# Tuning a nanobody against a DUF5678 protein

The target is a DUF5678 domain-containing protein from Chloroflexota.

Target sequence: MTDVMAMYKDKATRQAFISKGLEIYNSLKAQLEPAHNGEIVAIEPNSGDHVVGKTLGKADKAMFQKHPDTWVLFVRIGQPDANIPLKTW

Starting nanobody sequence: QVQLVESGGGLVQAGGSLRLSCAASGSIDDIFAMGWYRQAPGKQRELVAVISSSGRTKYADSVEGRSTISSDNAKNTVYLQLSSLKPEDTAVYYCNAGAFLSLRSGDEYDYWGQGTQVTVSS

Co-folded model of the target and the binder:
């Protein structure tokens, strides 16, 4: 699975992407928590778009329709330390 | 924690087919992708195929057109169908899963099965 992450050659660039996505998460927090705790929010940090899915796969599929082939931050609602940047693919 | 159990390996004639299975158990809700790697003697481990939690797939060039990865979400099982097998496909095939629980460092993204031997005779 490290191949899925290989686009981030630079740790600082990866962390900047995650931080930007988490800023957007924090701006959405009141509408996400606690109502959607345990669900997944997909956030595209450049546009600020987001999608909530009951599972990772559902959030990924829905975000792909809007932003195909794009890096997206996936965050577990209620546990934002549990996050991963993945390409919608 | 995620456990992965492979099955379906064995000896097959060149031109033949095999289906490998990988059953996942444990903290499976956090899996974002599953896939197959292989390692031949004296070579580095290489990607064969990967399927995402949304069902999208990628294949190594060496197996594209001769392999299909699929999932059965009800059984938490991923399959790799190999066809038109060649002696150079001989390797140990490892199931691999990436999960949220390993997001704190790159090395901790991955869970591995014990491997299943595929041997293709001419």
């Amino acid at each position: 699975m490290t191949d899925v992450m290989a686009m981030y050659k630079d740790k600082a660039t990866r962390q900047a992407f995650i931080s930007k996505g988490l800023e957007i998460y924090n701006s959405l927090k009141a509408q996400l928590e606690p109502a959607h705790n345990g669900e997944i929010v997909a956030i595209e940090p450049n546009s600020g778009d987001h999608v909530v899915g009951k599972t990772l796969g559902k959030a990924d599929k829905a975000m792909f329709q809007k932003h195909p082939d794009t890096w997206v931050l996936f965050v577990r609602i209620g546990q934002p330390d549990a996050n991963i940047p993945l390409k919608t693919w | 924690q995620v456990q992965l159990v492979e099955s379906g390996g064995g000896l097959v004639q060149a031109g033949g087919s095999l289906r490998l299975s990988c059953a996942a158990s444990g903290s499976i809700d956090d899996i974002f992708a599953m896939g197959w790697y292989r390692q031949a003697p004296g070579k580095q481990r290489e990607l064969v195929a990967v399927i995402s939690s949304s069902g999208r797939t990628k294949y190594a060039d060496s197996v594209e057109g001769r392999s299909t990865i699929s999932s059965d979400n009800a059984k938490n099982t991923v399959y790799l169908q190999l066809s038109s097998l060649k002696p150079e496909d001989t390797a140990v095939y490892y199931c691999n899963a990436g999960a949220f629980l390993s997001l704190r460092s790159g090395d901790e993204y991955d869970y591995w099965g014990q491997g299943t031997q595929v041997t293709v005779s001419s």

All structures and binding outcomes here are computer predictions rather than measurements.

## CDR2 and the target's C-terminal tail

Step 1. Is a nanobody carrying Asp29→Glu, Ser52→Ala and Leu103→Phe likely to gain or lose affinity?

Prediction: Likely neither, so the starting design remains the baseline, the best design so far, on which each step builds. Position 52 rests against target Trp89 as either serine or alanine. Position 29 still only grazes target Arg76, and Phe103 brushes target Asp81 where leucine had no steady partner. The binder's Ser54 loses its hydrogen bond to target Asp60, with no evident net cost.

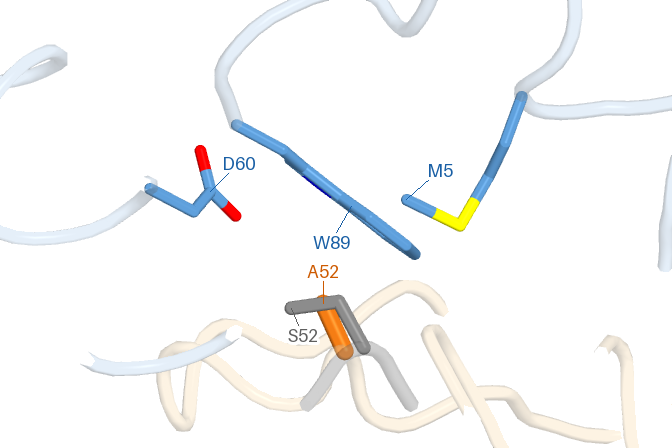
Ser52→Ala beside target Met5, Asp60 and Trp89, with the old side chain gray, the new one orange and target residues blue. Throughout, dashed lines are the polar contacts of just the one model drawn; only those that persist from model to model count as bonds in the text.

Step 2. Does Ser52→Arg leave the target bound more firmly than the baseline does?

Prediction: Yes, more firmly, and this becomes the baseline. Serine only packed against target Trp89. Arginine keeps that contact and adds a salt bridge to target Asp60 and a hydrogen bond to the backbone of target Lys87. Its length and positively charged tip probably let it reach partners that serine cannot.

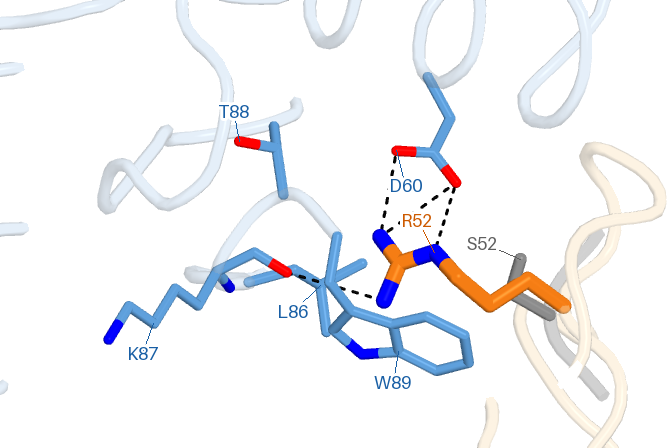
Ser52→Arg among target Asp60, Lys87 and Trp89.

Step 3. Does Arg56→Phe push affinity up or down?

Prediction: Down, so the binder keeps Arg56. Both side chains lie against target Phe64 and Trp89, but only arginine hydrogen-bonds to that tryptophan's backbone. The missing bond plausibly explains the loss, despite new packing of binder Phe100 on target Phe74 and binder Tyr109 on target Ile84.

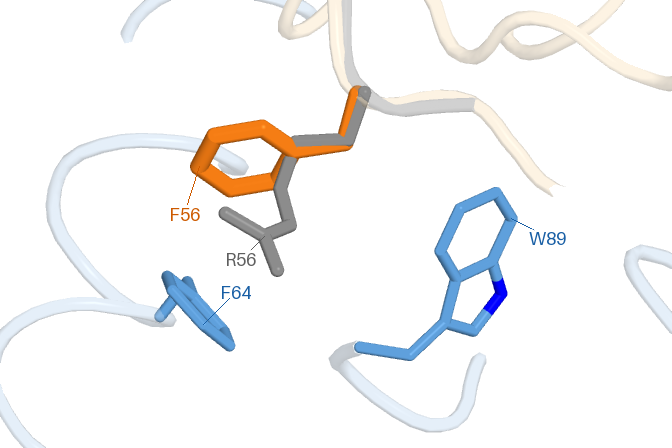
Arg56→Phe next to target Phe64 and Trp89.

Step 4. What do Asp30→Gln, Arg52→Tyr and Asp110→Val together do to binding?

Prediction: They weaken it greatly, and the baseline stands. The variant cannot be placed reliably on the target, so only the old contacts offer clues. Asp30 and Arg52 formed salt bridges with target Arg76 and Asp60, respectively, while Asp110 hydrogen-bonded to the backbone of target Met1 and Thr2. Three charged groups vanish at once, and none can be blamed individually.

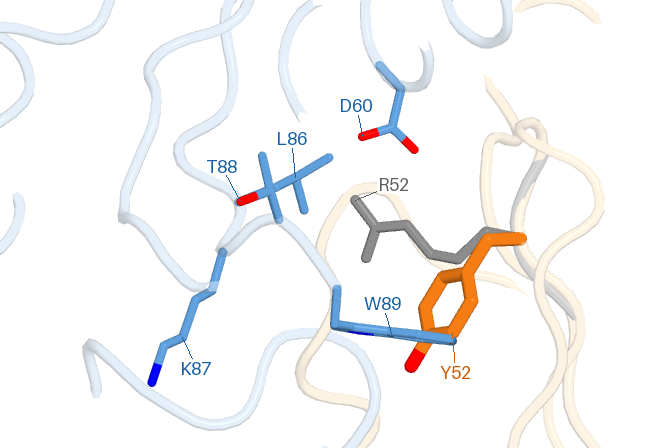
Arg52→Tyr laid onto the earlier design's pose, near target Asp60, Lys87 and Trp89.

## The CDR3 and CDR2 contact patches

Step 5. Is the Phe100→Ile variant better, worse or tied?

Prediction: Better, and it becomes the baseline. In CDR3, phenylalanine packed against target Ile40, Leu56, Ala82 and Ile84. Isoleucine gives up the first, keeps the others and adds target Asn83. A compact, branched side chain may fit this largely hydrophobic patch more comfortably than a rigid ring.

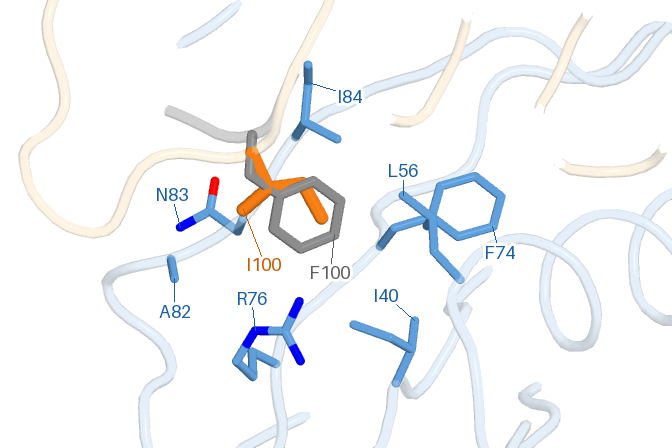
Phe100→Ile among target Ile40, Leu56, Ala82, Asn83 and Ile84.

Step 6. Is Arg52→Ile likely to raise or lower affinity?

Prediction: Likely to lower it sharply, so Arg52 stays. No trustworthy arrangement of the complex emerges. Isoleucine's hydrocarbon side chain can supply neither the salt bridge to target Asp60 nor the hydrogen bond to target Lys87, which suggests that this site needs more than hydrophobic bulk.

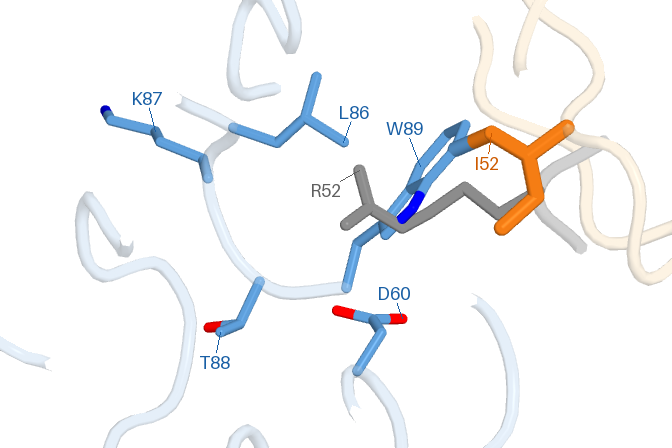
Arg52→Ile near target Asp60, Lys87 and Trp89.

Step 7. With Leu101→Gly, Arg104→Ser and Tyr109→Lys in CDR3, is the target held more firmly?

Prediction: Yes, more firmly, and all three enter the baseline. Position 101 still skims target Asp81, Ala82 and Asn83, and Ser104 brushes target Asp81 where arginine had no lasting contact. Lys109 gives up tyrosine's packing on target Tyr8 and Ile84 and finds no steady partner.

Those local changes hardly explain a gain, but the binder also shifts. Its Phe32 now packs against target Met1, its Leu47 meets target Val4, and its Ser105 hydrogen-bonds to target Asn83. The benefit may come from this reseating, though no single mutation can be credited.

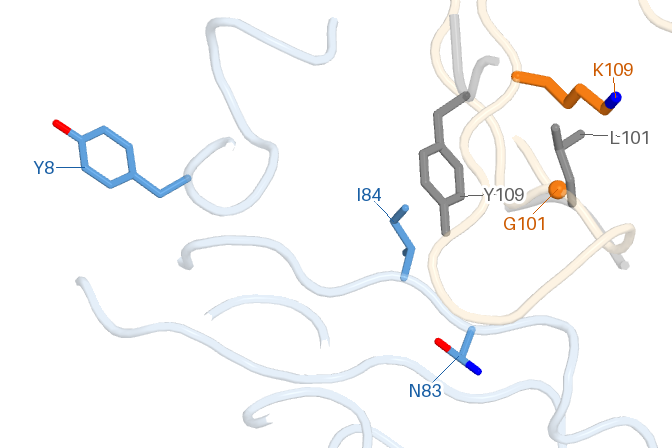
Leu101→Gly and Tyr109→Lys with target Tyr8, Asn83 and Ile84.

Step 8. How does Ile100→Thr affect binding?

Prediction: It weakens binding greatly, and Ile100 is kept. Isoleucine touched target Leu56, Ala82, Asn83 and Ile84, whereas threonine retains only the last. Binder Leu47 also leaves target Val4, and binder Ser53 and Ser105 lose their hydrogen bonds to the target. Threonine is probably too small and polar for a patch that accepts phenylalanine and favors isoleucine.

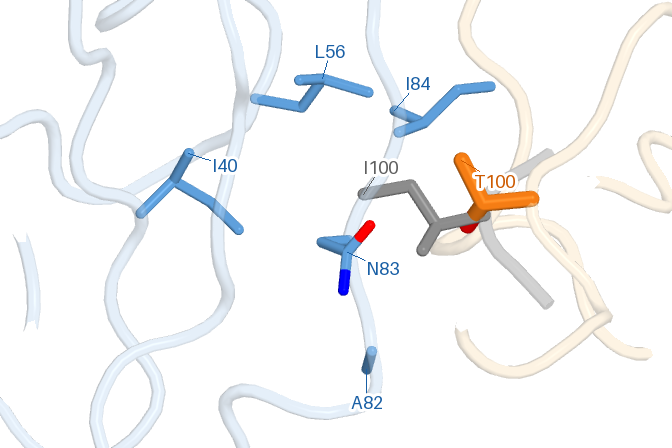
Ile100→Thr beside target Leu56, Ala82, Asn83 and Ile84.

## Around target Asp60 and the N-terminus

Step 9. Do Ser54→Thr, Ser105→Thr and Asp110→Thr move affinity up or down?

Prediction: Far down, leaving the baseline unchanged. Thr54 still lies against target Asp60 and Lys61 but lacks serine's hydrogen bond to that aspartate. Positions 105 and 110 lose their hydrogen bonds to target Asn83 and Thr2, respectively, and binder Ser53 loses its bond to the backbone of target Gly57. This step alone cannot apportion the damage.

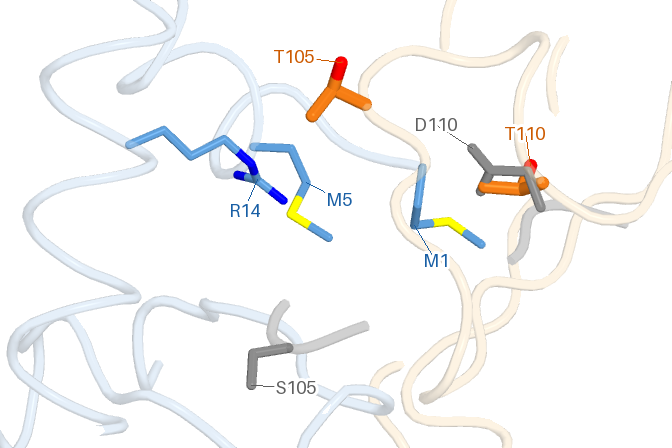
Ser105→Thr and Asp110→Thr near target Met1, Met5 and Arg14, with the old binder laid onto the new pose.

Step 10. Is Ser54→Thr on its own better, worse or a tie?

Prediction: Far worse, so Ser54 stays. Packing on target Asp60 and Lys61 again survives, while the hydrogen bond to the aspartate disappears, along with binder Ser53's bond to target Gly57. One added methyl group seems enough to disturb how CDR2 sits against this helix. Step 1 lost the bond to target Asp60 and still tied, so the wider disturbance may matter more.

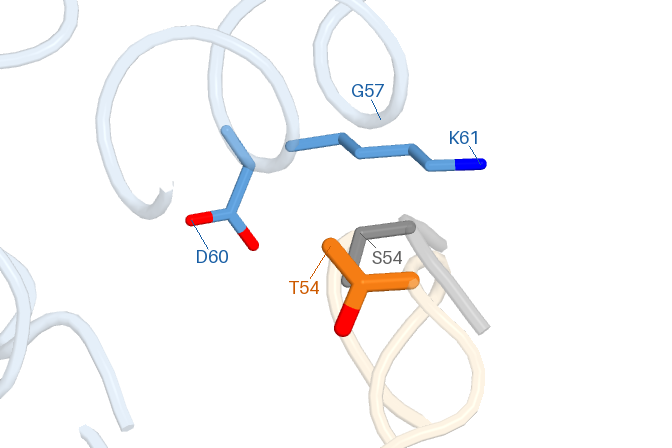
Ser54→Thr against target Gly57, Asp60 and Lys61.

Step 11. Should we expect Ser54→His, Asn96→Thr and Ser102→Trp to gain or lose affinity?

Prediction: To lose a great deal, and none is kept. His54 trades the hydrogen bond to target Asp60 for one to the backbone of target Thr88, and extends its packing to target Phe64, Thr88 and Trp89. Trp102 lies against target Arg76 and Gln79, where serine merely grazed target Ala82. Thr96, however, gives up asparagine's packing and hydrogen bond with target Met1.

Elsewhere, binder Ser53 switches its hydrogen bond from target Gly57 to Asp60, and binder Asp29 and Arg52 gain packing. The new contacts apparently fail to replace the old, though the mutations' effects cannot be separated.

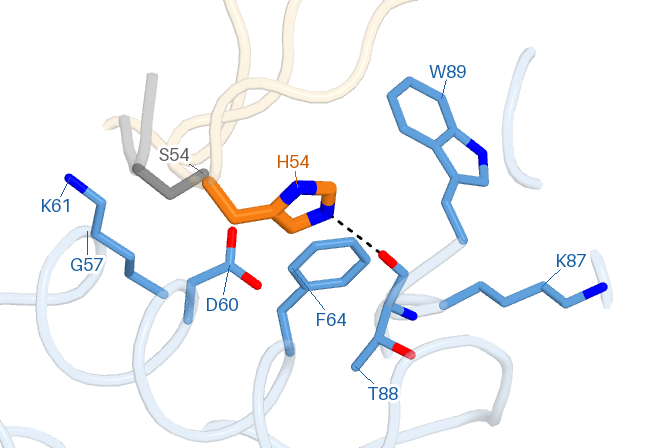
Ser54→His among target Asp60, Lys61, Phe64, Thr88 and Trp89.

Step 12. Does Arg52→Ala give a firmer hold on the target?

Prediction: No, a much looser one, and the baseline stands. Alanine still touches target Trp89, but arginine's packing on target Met5, salt bridge to target Asp60 and hydrogen bond to target Lys87 are gone. As with serine and isoleucine, the likely shortfall is reach and charge.

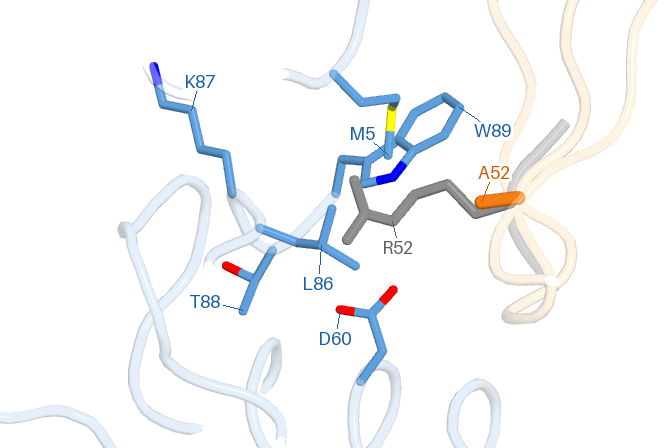
Arg52→Ala with target Met5, Asp60, Lys87 and Trp89.

## Along the CDR3 and CDR2 loops

Step 13. Which way does Asp107→Phe push affinity?

Prediction: Neither way, it seems, so Asp107 remains. This CDR3 aspartate only skimmed target Asn83 and Ile84, and phenylalanine makes equally glancing contact with target Tyr8. The position probably engages too little for its chemistry to count.

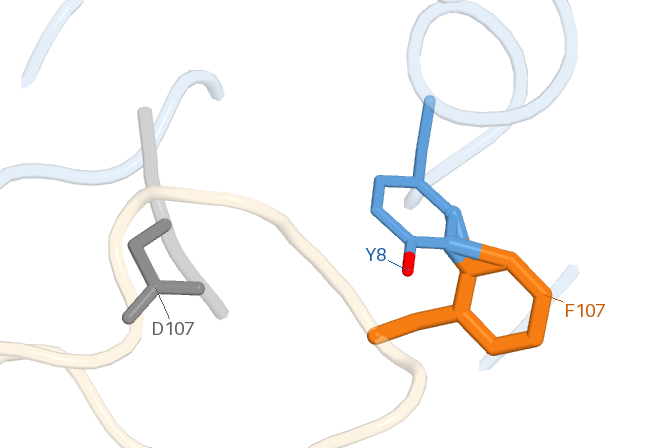
Asp107→Phe near target Tyr8, with the old binder laid onto the new pose.

Step 14. What does Ser54→Tyr do to binding?

Prediction: It weakens binding severely and is dropped. Tyrosine still packs against target Asp60 and Lys61, but hydrogen-bonds to the backbone of target Trp89 instead of the aspartate. Binder Glu108 loses its bond to target Thr2, and binder Ser53 its bond to target Gly57. That last loss accompanies every replacement tried at 54, suggesting that larger side chains unseat this part of the loop.

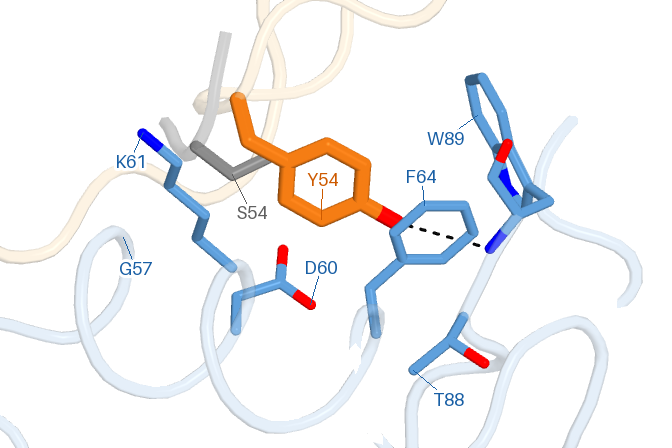
Ser54→Tyr beside target Gly57, Asp60, Lys61 and Trp89.

Step 15. How would you tag Lys58→Ala: better, worse or tie?

Prediction: Tie, and the baseline keeps Lys58. Both residues pack against target Trp89, so lysine's charge and extra length appear to add little at this CDR2 position.

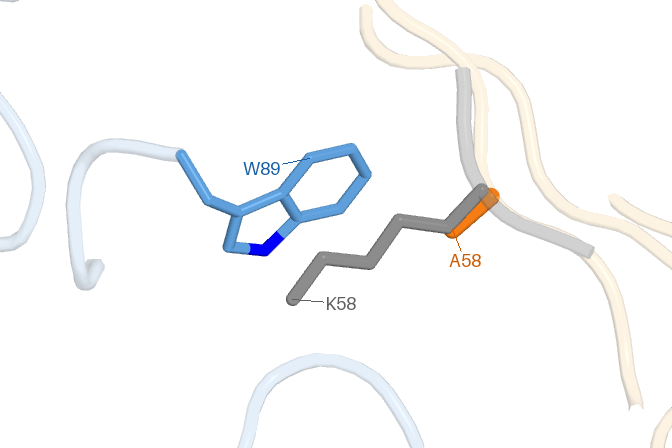
Lys58→Ala next to target Trp89.

## CDR1 and its neighbors

Step 16. Is a variant with Asp30→Ser, Arg52→Ala and Lys58→Ala likely to gain or lose affinity?

Prediction: Likely to lose heavily, so it is set aside. Its position on the target is too uncertain to read contacts from. The mutations remove the side chains that formed salt bridges with target Arg76 and Asp60, and shorten the lysine resting on target Trp89. Since Arg52→Ala alone was very costly and Lys58→Ala neutral, position 52 could account for the result, leaving Asp30's share unknown.

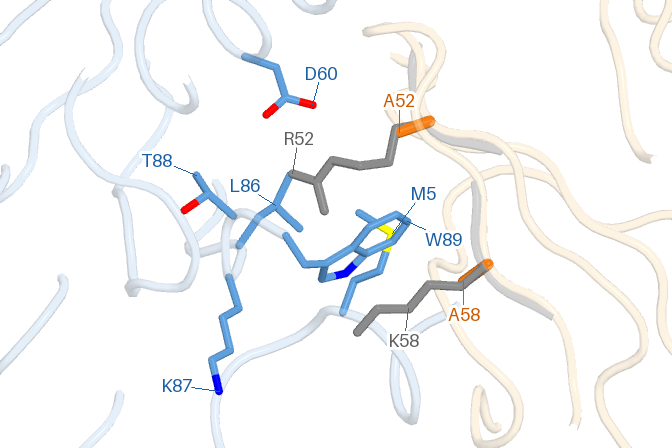
Arg52→Ala and Lys58→Ala laid onto the earlier design's pose, near target Met5, Asp60, Lys87 and Trp89.

Step 17. Do Gly35→Glu, Gly98→Ala and Ser105→Trp leave the target more firmly bound?

Prediction: No, far less firmly, and the baseline holds. Both glycines lightly touched target Met1. Now Glu35 grazes target Val4, Ala98 packs against target Met5, and Trp105 swaps a hydrogen bond to target Asn83 for packing on target Ile18. The binder shifts, its Phe32 and Ala33 leaving target Met1 as its Leu47 moves there from target Val4. Filling the space beside the glycines may crowd the target's N-terminus, but the tryptophan could also be responsible.

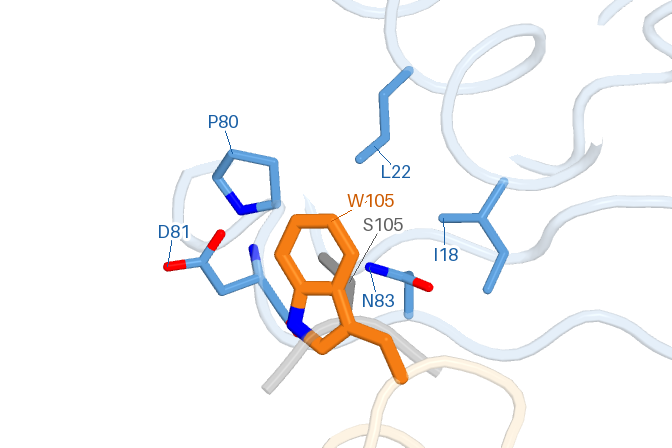
Ser105→Trp among target Ile18, Leu22, Pro80, Asp81 and Asn83.

Step 18. Does Phe32→Val send affinity up or down?

Prediction: Down, so Phe32 stays. Valine keeps this CDR1 position's contacts with target Leu56, Ile84 and Leu86 but misses target Met1 and Met5, probably because it is too short to span both groups. CDR3 contacts change too. Binder Ser105 and Gly106 lose their hydrogen bonds to the target, while binder Gly101 gains a backbone bond with target Asn83 and binder Leu103 meets target Ile18.

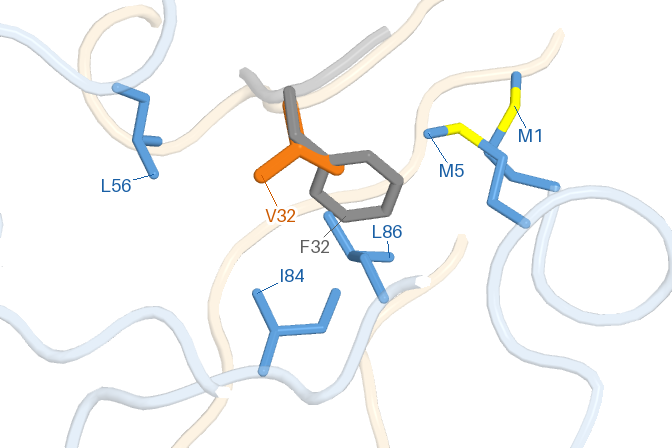
Phe32→Val with target Met1, Met5, Leu56, Ile84 and Leu86.

## The whole interface

The best design is the baseline set in step 7, carrying Ser52→Arg, Phe100→Ile, Leu101→Gly, Arg104→Ser and Tyr109→Lys. It is predicted to bind far better than the start, with a confidently modelled interface.

Final nanobody sequence: QVQLVESGGGLVQAGGSLRLSCAASGSIDDIFAMGWYRQAPGKQRELVAVIRSSGRTKYADSVEGRSTISSDNAKNTVYLQLSSLKPEDTAVYYCNAGAIGSLSSGDEKDYWGQGTQVTVSS

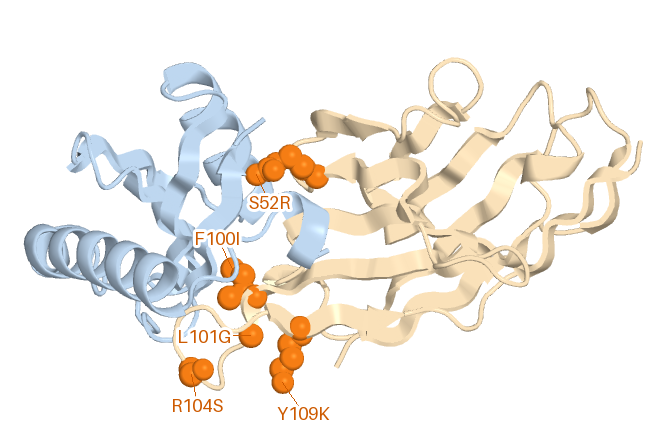
The final complex, with the target pale blue, the binder pale orange and side chains that differ from the start as orange spheres.

What does this target want from a binder? In CDR2, the predictions favor arginine at 52, linking target Asp60 to the C-terminal tail, and arginine over phenylalanine at 56, where it both packs and hydrogen-bonds. Between them they favor a small serine at 54, close against the target's helix.

For the hydrophobic surface around target Leu56 and Ile84, they favor a branched, nonpolar isoleucine at 100 and a phenylalanine at 32 large enough to reach target Met1 and Met5 as well. Gly101, Ser104 and Lys109 are favored as a set.

Polar contacts complete the modelled interface: binder Asp30 with target Arg76, binder Ser105 and Gly106 with target Asn83, and binder Tyr37, Asn96, Glu108 and Asp110 with the target's N-terminus. None was mutated alone, so their individual worth is uncertain. Binder positions 58 and 107 each tolerate the one replacement tried.

The predictions argue against removing the binder's arginine at 52 or 56, enlarging 54, shrinking 32 or making 100 small and polar. They also caution against adding bulk simply to collect contacts when it displaces existing hydrogen bonds.